User: The target is the phosphohistidine phosphatase SixA from Ectothiorhodospiraceae.

Target sequence: MWELVLVRHAIAEDPPPDGCLPDAERALTDKGRDRMKAAARGVTRLLPEIDLLLHSPLLRARQTADILAEEGPPPVERELHEGLAPGGDPDAFLAWLVDHPGRVMAVGHEPDLGALAAYALSGQTRSFMHFKKGGMLSLVFDQPPRPGGGELQWYLPARPLRQLAKAGR

Starting nanobody, numbered sequentially: QVQLQESGGGLVQAGGSLRLSCAASGSDIKDYVMGWYRQAPGKLRELVAAITRKGRTRYADSVKGRFTISRDNAKNTVYLQMNSLKAEDTAVYYCNAIDSRRYPPEQYWGQGTQVTVSS

Predicted structure:
Amino acid sequence: MWELVLVRHAIAEDPPPDGCLPDAERALTDKGRDRMKAAARGVTRLLPEIDLLLHSPLLRARQTADILAEEGPPPVERELHEGLAPGGDPDAFLAWLVDHPGRVMAVGHEPDLGALAAYALSGQTRSFMHFKKGGMLSLVFDQPPRPGGGELQWYLPARPLRQLAKAGR
Amino acid sequence: QVQLQESGGGLVQAGGSLRLSCAASGSDIKDYVMGWYRQAPGKLRELVAAITRKGRTRYADSVKGRFTISRDNAKNTVYLQMNSLKAEDTAVYYCNAIDSRRYPPEQYWGQGTQVTVSS
Repeated sequence: MWELVLVRHAIAEDPPPDGCLPDAERALTDKGRDRMKAAARGVTRLLPEIDLLLHSPLLRARQTADILAEEGPPPVERELHEGLAPGGDPDAFLAWLVDHPGRVMAVGHEPDLGALAAYALSGQTRSFMHFKKGGMLSLVFDQPPRPGGGELQWYLPARPLRQLAKAGR
Repeated sequence: QVQLQESGGGLVQAGGSLRLSCAASGSDIKDYVMGWYRQAPGKLRELVAAITRKGRTRYADSVKGRFTISRDNAKNTVYLQMNSLKAEDTAVYYCNAIDSRRYPPEQYWGQGTQVTVSS
């Protein structure tokens, strides 16, 4: 059994006007952090814990993963995954996932997450969804991961996740 | 390619312990993701525990804190230590190997060993 939970990083700062800050070093905004904390608390109602929390090497993904680890379902382990950086290969990621059974949460970027989700679910990388910042998607494989072998469980943008955090508290 | 033989099953009282072994031949287990699955009568086969090539472990929620998977690559053997056994742990236990170096990945299964927990 493999469960893959894809997360688009939270709202980050715009590039500065002078262009001197590398893209990889753009941090989350205060608004992004606050909204992500609420979304992370919301997803605890769907997920009891995470076996492995992955994030891309970019700062905004690492900061999103920090919030998920602190406010969301507790992760057993955390790891930087280079394949979650922009331009990553969906096929290589699924091949890697075969070696990681259990519940894996992965923080990444558009358009790569949309392509990865489409590849896992349909076998093709043409995205059919708009993955919003702080949004989360869950899919499962009951056999070793392969293209088109996944089954969608849910997709929730950040706002519904924040609303879920409030329900029944 | 890899052949798997489970042993160590049997009848045990609730609260007791068993240790399952999975001996591999035909290939080195160092190259495989190893796991234990179980199937009770009328139920689907479910993951119990898995251990990656690097030693990372994963457990089903129902067995966390009671079961421990380990591997000994030198002896080509995988173990499942089962403590604090309950009646609901009664099942046939299967050893599993996944060759994650190949795409699409290949799976191999043992024939299974019965574990029966009496109250």

Advisor: The structures and binding effects described here are plausible, but they are computed, not measured.

User: The first candidate changes the nanobody's valine 33 to tyrosine and arginine 56 to tyrosine. Val33 touches target Asp99 and Pro101, while Arg56 forms salt bridges with target Glu77 and Glu79 and contacts Leu52 and His100. Are the mutations tolerated without loss of affinity?

Advisor: No, predicted affinity falls, and no reliable binding pose emerges. Losing the salt bridges may contribute, but either mutation could be responsible.

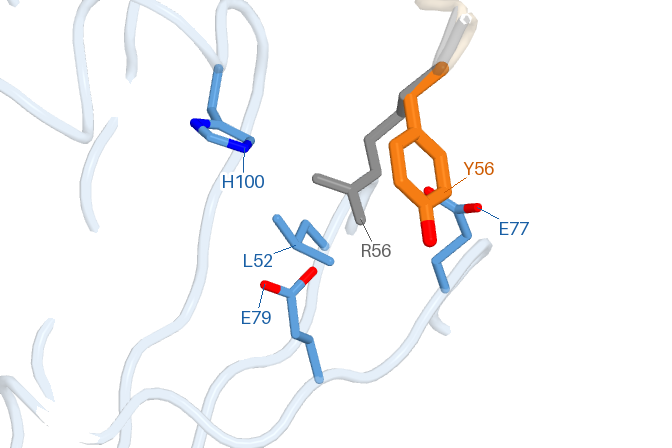
Arginine 56 to tyrosine is overlaid on the earlier pose, with the old side chain gray, the new one orange, and target Leu52, Glu77, Glu79 and His100 blue. These views use one predicted model apiece and draw its polar contacts as dashes; the text counts only contacts that most of the models share.

User: Any binding benefit from valine 33 to leucine, in CDR1 against target Asp99 and Pro101?

Advisor: Yes, a predicted benefit, making this the best design so far. Leu33 touches only target Pro101, and binder Arg56 leaves target Leu52, so the contacts don't explain the gain.

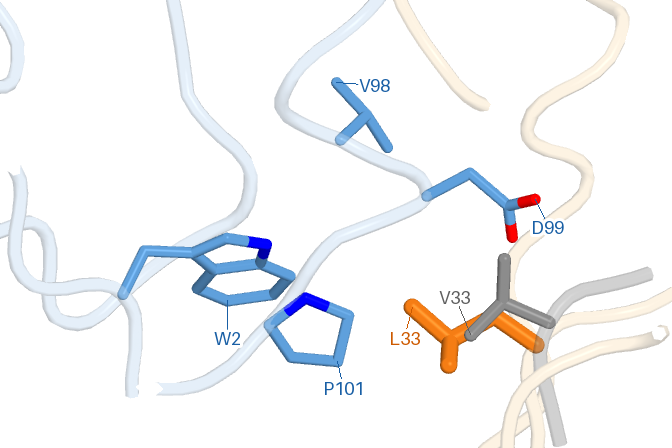
Valine 33 to leucine is shown beside target Trp2, Val98, Asp99 and Pro101.

User: In CDR3, Tyr103 hydrogen-bonds to target Asp91 and rests against Ala95 and Pro147. Verdict on tyrosine 103 to isoleucine?

Advisor: Detrimental to predicted binding, with the pose uncertain. Isoleucine branches close to the backbone and may fit this surface poorly.

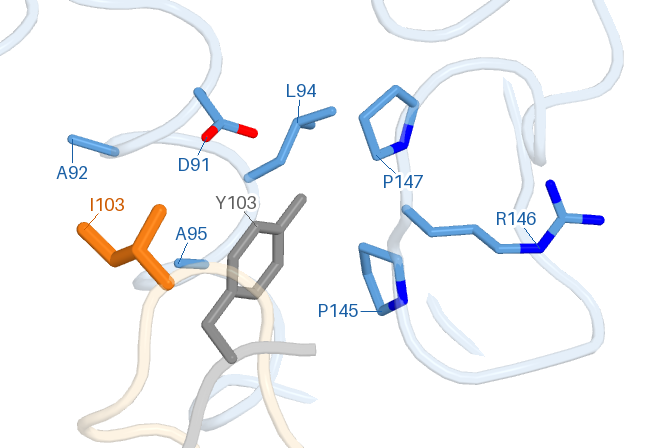
Tyrosine 103 to isoleucine appears with target Asp91, Ala95 and Pro147.

User: Binder Gln107 hydrogen-bonds to target Gln143 and touches Pro144. Is glutamine 107 to glutamate tolerated?

Advisor: No, modelled affinity drops. Glu107 still touches target Pro144 but loses the hydrogen bond, perhaps because a carboxylate cannot donate one as an amide can.

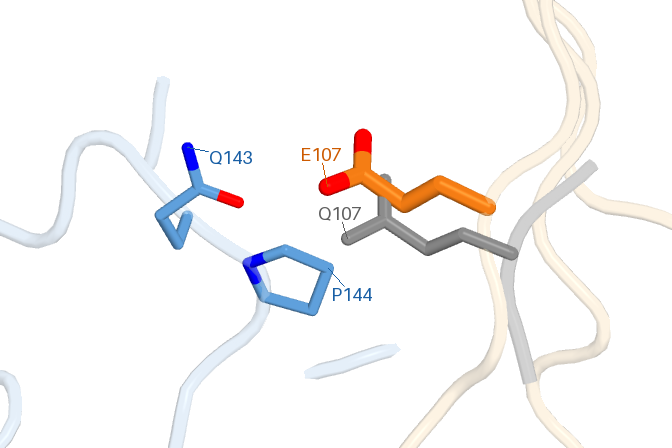
Glutamine 107 to glutamate is shown with target Gln143 and Pro144.

User: Any benefit from leucine 33 to asparagine with tyrosine 103 to valine? Leu33 meets target Pro101, and Tyr103 meets target Asp91, Ala95 and Pro147.

Advisor: None. The pair is a large predicted liability and yields no dependable pose. Both mutations remove nonpolar surface, which may weaken packing.

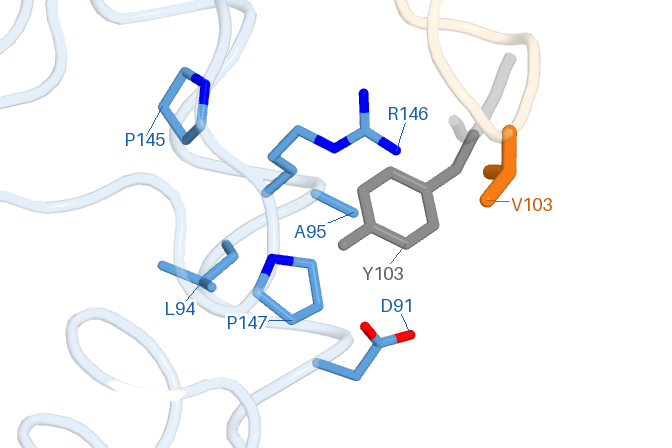
Tyrosine 103 to valine is overlaid on the earlier pose near target Asp91, Ala95 and Pro147.

User: In CDR3, Ile98 lies against target Trp2 and Pro144, and Pro105 against target Val98 and Pro144. Verdict on isoleucine 98 to leucine plus proline 105 to arginine?

Advisor: Strongly detrimental in the prediction, which cannot place the nanobody with confidence. A long, charged arginine may suit this nonpolar patch badly, though the leucine could also matter.

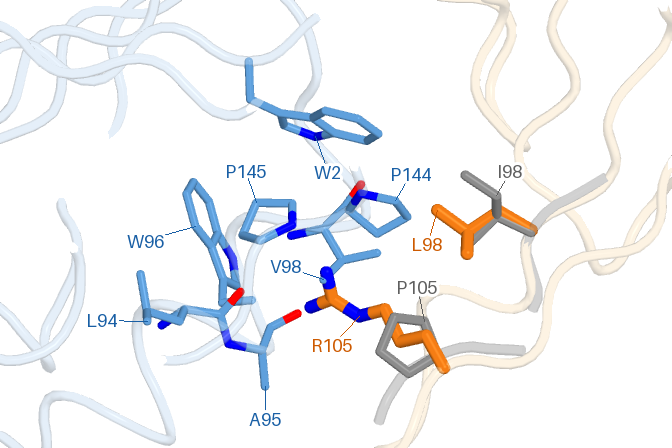
Isoleucine 98 to leucine and proline 105 to arginine are overlaid on the earlier pose near target Trp2, Val98 and Pro144.

User: Binder Thr52 touches target Pro101, and binder Gln107 contacts target Gln143 and Pro144. Does affinity survive threonine 52 to valine with glutamine 107 to tyrosine?

Advisor: No, computed affinity falls sharply, and the pose is unresolved. Losing the glutamine's hydrogen bond is one possible cause.

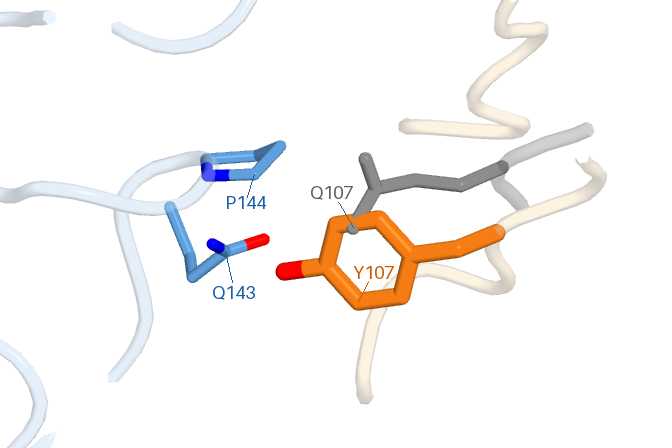
Glutamine 107 to tyrosine appears beside target Gln143 and Pro144.

User: Any benefit from proline 105 to phenylalanine with glutamine 107 to leucine? Between them, the original residues cover target Val98, Gln143 and Pro144.

Advisor: None. Predicted binding is far weaker, with no clear pose. The pair adds bulk and removes an amide, either of which might disturb CDR3's fit.

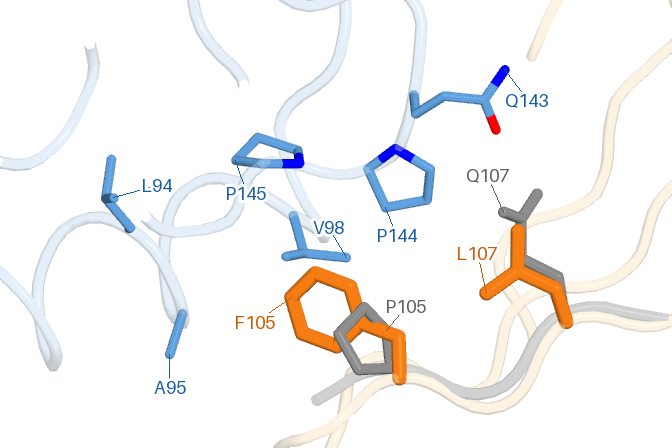
Proline 105 to phenylalanine and glutamine 107 to leucine are overlaid on the earlier pose near target Val98, Gln143 and Pro144.

User: Verdict on aspartate 31 to tyrosine with tyrosine 103 to isoleucine? Asp31 in CDR1 has no consistent partner, whereas Tyr103 contacts target Asp91, Ala95 and Pro147.

Advisor: Very detrimental, as modelled. The isoleucine is already unfavorable alone, and Tyr31 fails to rescue it. Without a trustworthy pose, contacts explain nothing further.

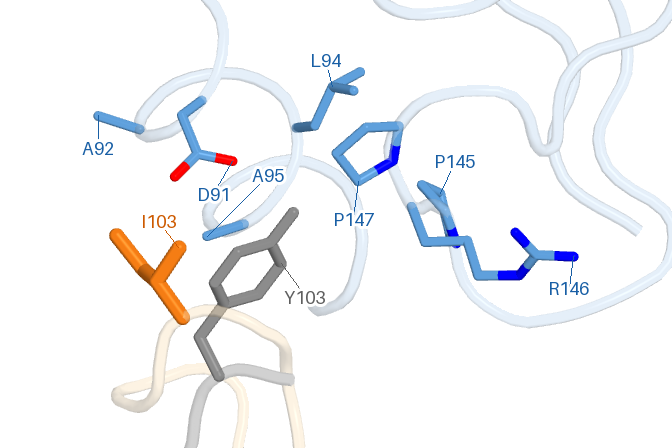
Tyrosine 103 to isoleucine is shown among target Asp91, Leu94, Ala95 and Pro147.

User: Is tyrosine 103 to leucine tolerated together with proline 105 to aspartate? The tyrosine hydrogen-bonds to target Asp91, and the proline sits against target Val98 and Pro144.

Advisor: No, a large affinity loss is predicted, and the placement is uncertain. Putting a carboxylate against nonpolar residues may be costly, but this pair doesn't isolate that effect.

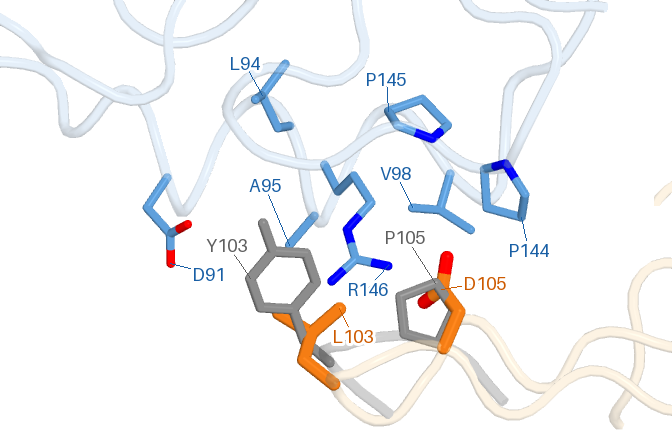
Tyrosine 103 to leucine and proline 105 to aspartate are overlaid on the earlier pose near target Asp91, Val98 and Pro144.

User: In CDR2, Arg58 forms a salt bridge with target Asp51, hydrogen-bonds to the Pro101 backbone and touches Gly102. Any benefit from arginine 58 to aspartate?

Advisor: None. It's a severe predicted liability, leaving no convincing pose. The reversed charge probably repels target Asp51.

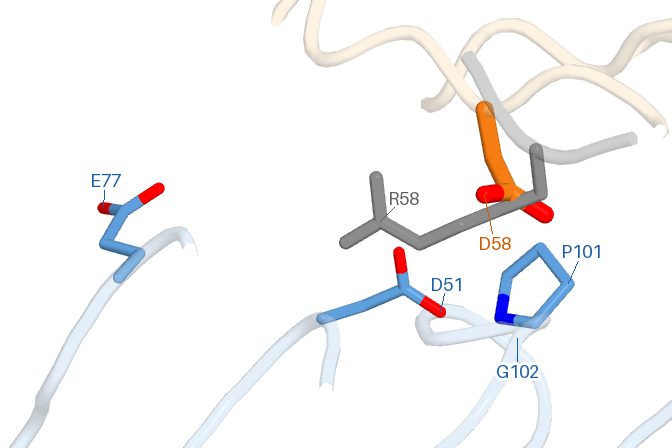
Arginine 58 to aspartate appears with target Asp51, Glu77, Pro101 and Gly102.

User: Binder Ser100 touches target Val98 and hydrogen-bonds to Asp99, while binder Tyr103 bonds to target Asp91. Verdict on serine 100 to phenylalanine with tyrosine 103 to arginine?

Advisor: Highly detrimental to computed binding, with no settled pose. Phenylalanine may crowd the serine's site, and arginine may replace the ring's packing poorly.

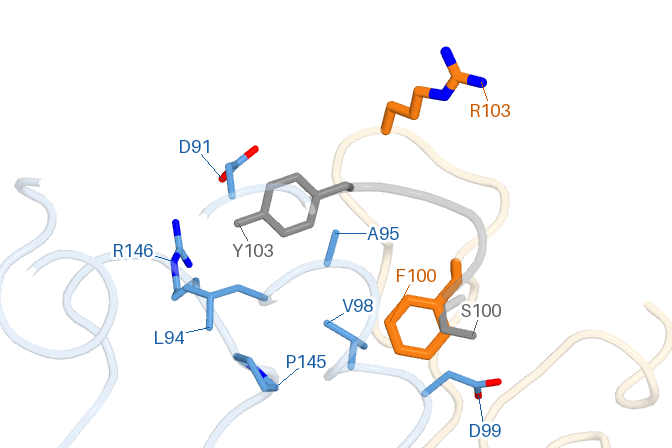
Serine 100 to phenylalanine and tyrosine 103 to arginine are overlaid on the earlier pose near target Asp91, Val98 and Asp99.

User: Are arginine 58 to leucine and tyrosine 103 to leucine tolerated together? The arginine pairs with target Asp51, and the tyrosine with target Asp91.

Advisor: Yes, and predicted affinity even improves, so both join Leu33 in the best design so far. Leu58 lies against target Met1, Pro101 and Gly102, and Leu103 against target Leu94, Ala95 and Pro147. Binder Arg53 also gains packing against target Asp99. Nonpolar contact seems to compensate for the lost polar bonds, though neither mutation can be credited alone.

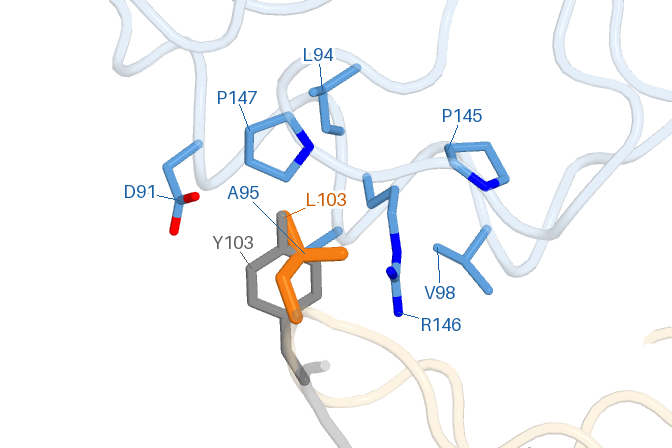
Tyrosine 103 to leucine is shown with target Asp91, Leu94, Ala95 and Pro147.

User: Any benefit from serine 100 to asparagine, where the serine touches target Val98 and Asp99?

Advisor: None. Expected binding is much weaker, and the pose becomes unreliable. There may be little room here for anything larger than serine.

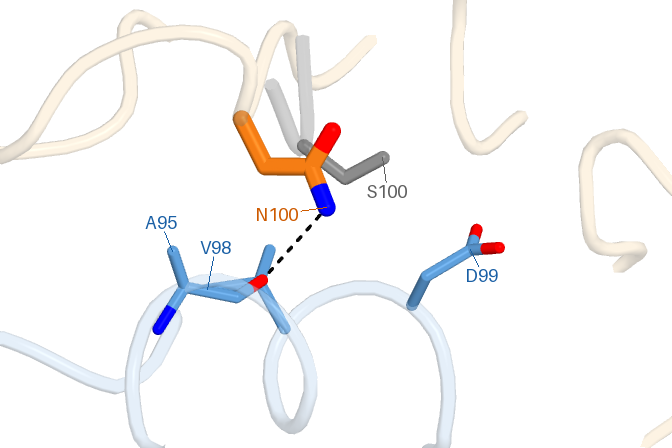
Serine 100 to asparagine appears beside target Ala95, Val98 and Asp99.

User: Verdict on isoleucine 98 to phenylalanine with proline 105 to isoleucine? The current residues cover target Trp2, Val98 and Pro144.

Advisor: Strongly detrimental in the prediction, and the nanobody shifts. Phe98 keeps target Pro144 but trades Trp2 for Val98, while Ile105 only grazes target Pro145. Binder Leu33 also leaves target Pro101 for Val98. The added bulk probably pushes the interface out of register.

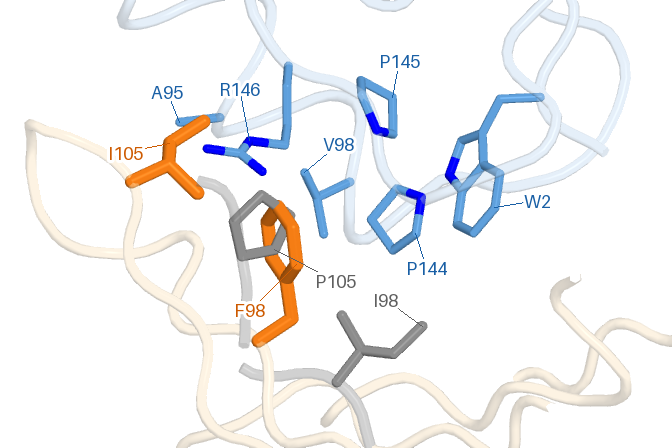
Isoleucine 98 to phenylalanine and proline 105 to isoleucine are shown with target Trp2, Val98, Pro144 and Pro145.

User: In CDR2, Arg53 leans on target Asp99 and forms a salt bridge with it. Is arginine 53 to serine tolerated?

Advisor: Yes, and modelled affinity rises, so Ser53 enters the best design so far. It hydrogen-bonds to target Asp99, with a backbone bond as well. A short side chain may hold this aspartate at less cost in flexibility than arginine does.

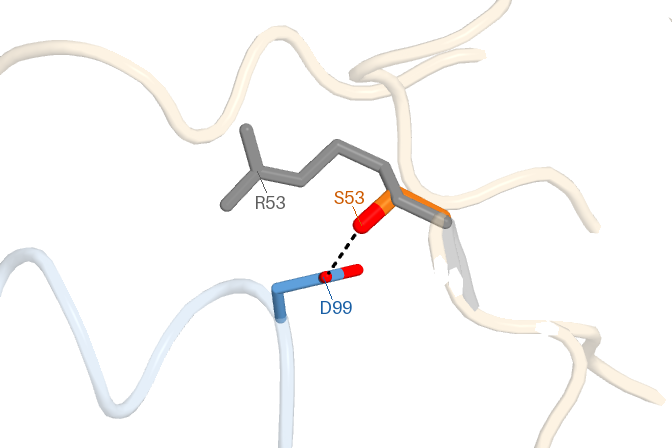
Arginine 53 to serine is shown next to target Asp99.

User: Binder Leu103 now touches target Asp91, Leu94 and Ala95, and binder Pro105 touches target Val98 and Pro144. Any benefit from leucine 103 to phenylalanine with proline 105 to alanine?

Advisor: Yes, a predicted benefit, and both are carried forward. Phe103 keeps the leucine's contacts and adds target Val98, Pro145, Arg146 and Pro147, while Ala105 retains only target Val98. The ring appears to bridge the target's helix and neighboring loop, and alanine may help it settle, but their contributions aren't separated.

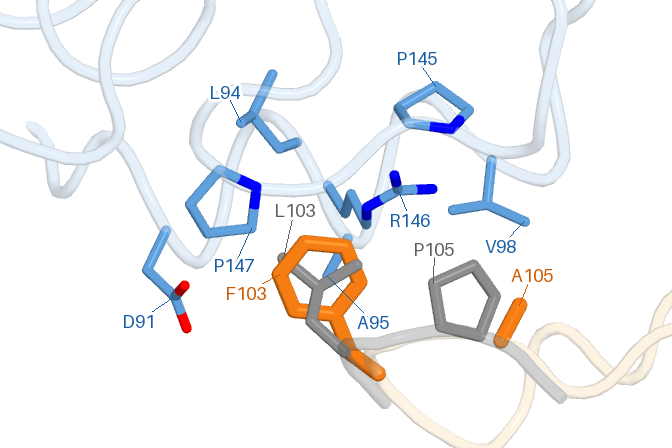
Leucine 103 to phenylalanine and proline 105 to alanine appear with target Leu94, Ala95, Val98 and Pro147.

User: Verdict on leucine 58 to phenylalanine with phenylalanine 103 to histidine? Leu58 touches target Pro101 and Gly102, and Phe103 spans that helix and loop.

Advisor: Very detrimental to predicted binding. Phe58 adds contact with target Asp51. His103 hydrogen-bonds to target Asp91 but packs only against Ala95. The new bond probably cannot repay the lost nonpolar contact, although Phe58 may share the blame.

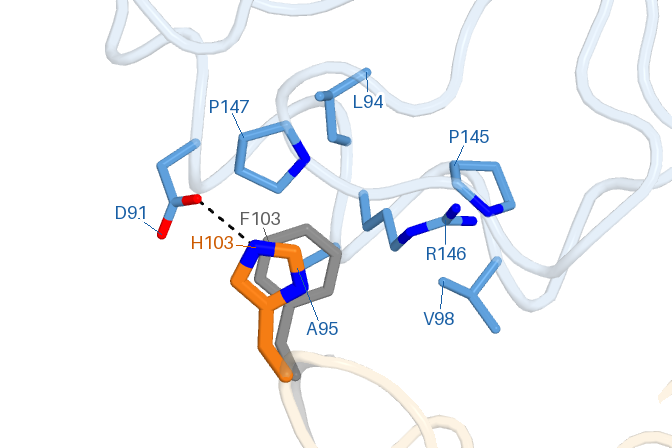
Phenylalanine 103 to histidine is shown among target Asp91, Leu94, Ala95 and Pro147.

User: Which design is best overall?

Advisor: The nanobody carrying Leu33, Ser53, Leu58, Phe103 and Ala105. It is predicted to bind far better than the starting design, with a confidently modelled interface.

Its sequence is: QVQLQESGGGLVQAGGSLRLSCAASGSDIKDYLMGWYRQAPGKLRELVAAITSKGRTLYADSVKGRFTISRDNAKNTVYLQMNSLKAEDTAVYYCNAIDSRRFPAEQYWGQGTQVTVSS

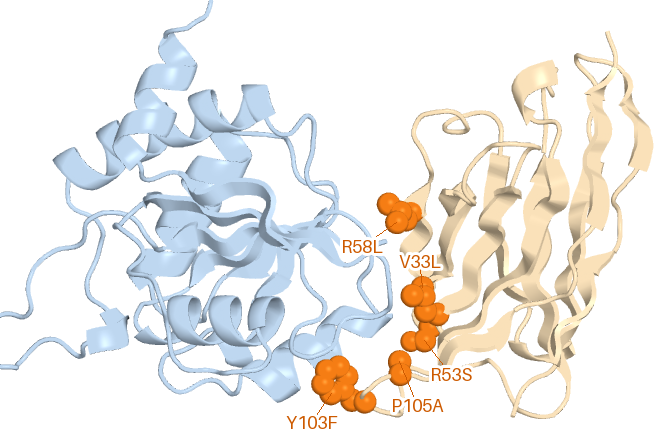
The final complex shows the target in pale blue and the nanobody in pale orange, with mutated side chains as orange spheres.

User: What does this target want from a binder?

Advisor: The predictions favor close nonpolar packing supported by polar contacts. In CDR3, that means Phe103 between the target's helix around Leu94 and its loop around Pro147, Ile98 against target Trp2 and Pro144, and small residues at binder positions 100 and 105. Leucines at binder positions 33 and 58 suit the surface around target Pro101.

The favored hydrogen bonds run from binder Ser53 to target Asp99 and from binder Gln107 to target Gln143. Salt bridges persist from binder Arg56 to target Glu77 and Glu79, and from framework Lys64 to target Glu49, though neither residue is tested alone.

On the binder, the predictions argue against acidic residues at 58 or 107, asparagine at 100 and isoleucine at 103. Paired mutations suggest, less firmly, avoiding bulky or charged residues at 105 and histidine or arginine at 103.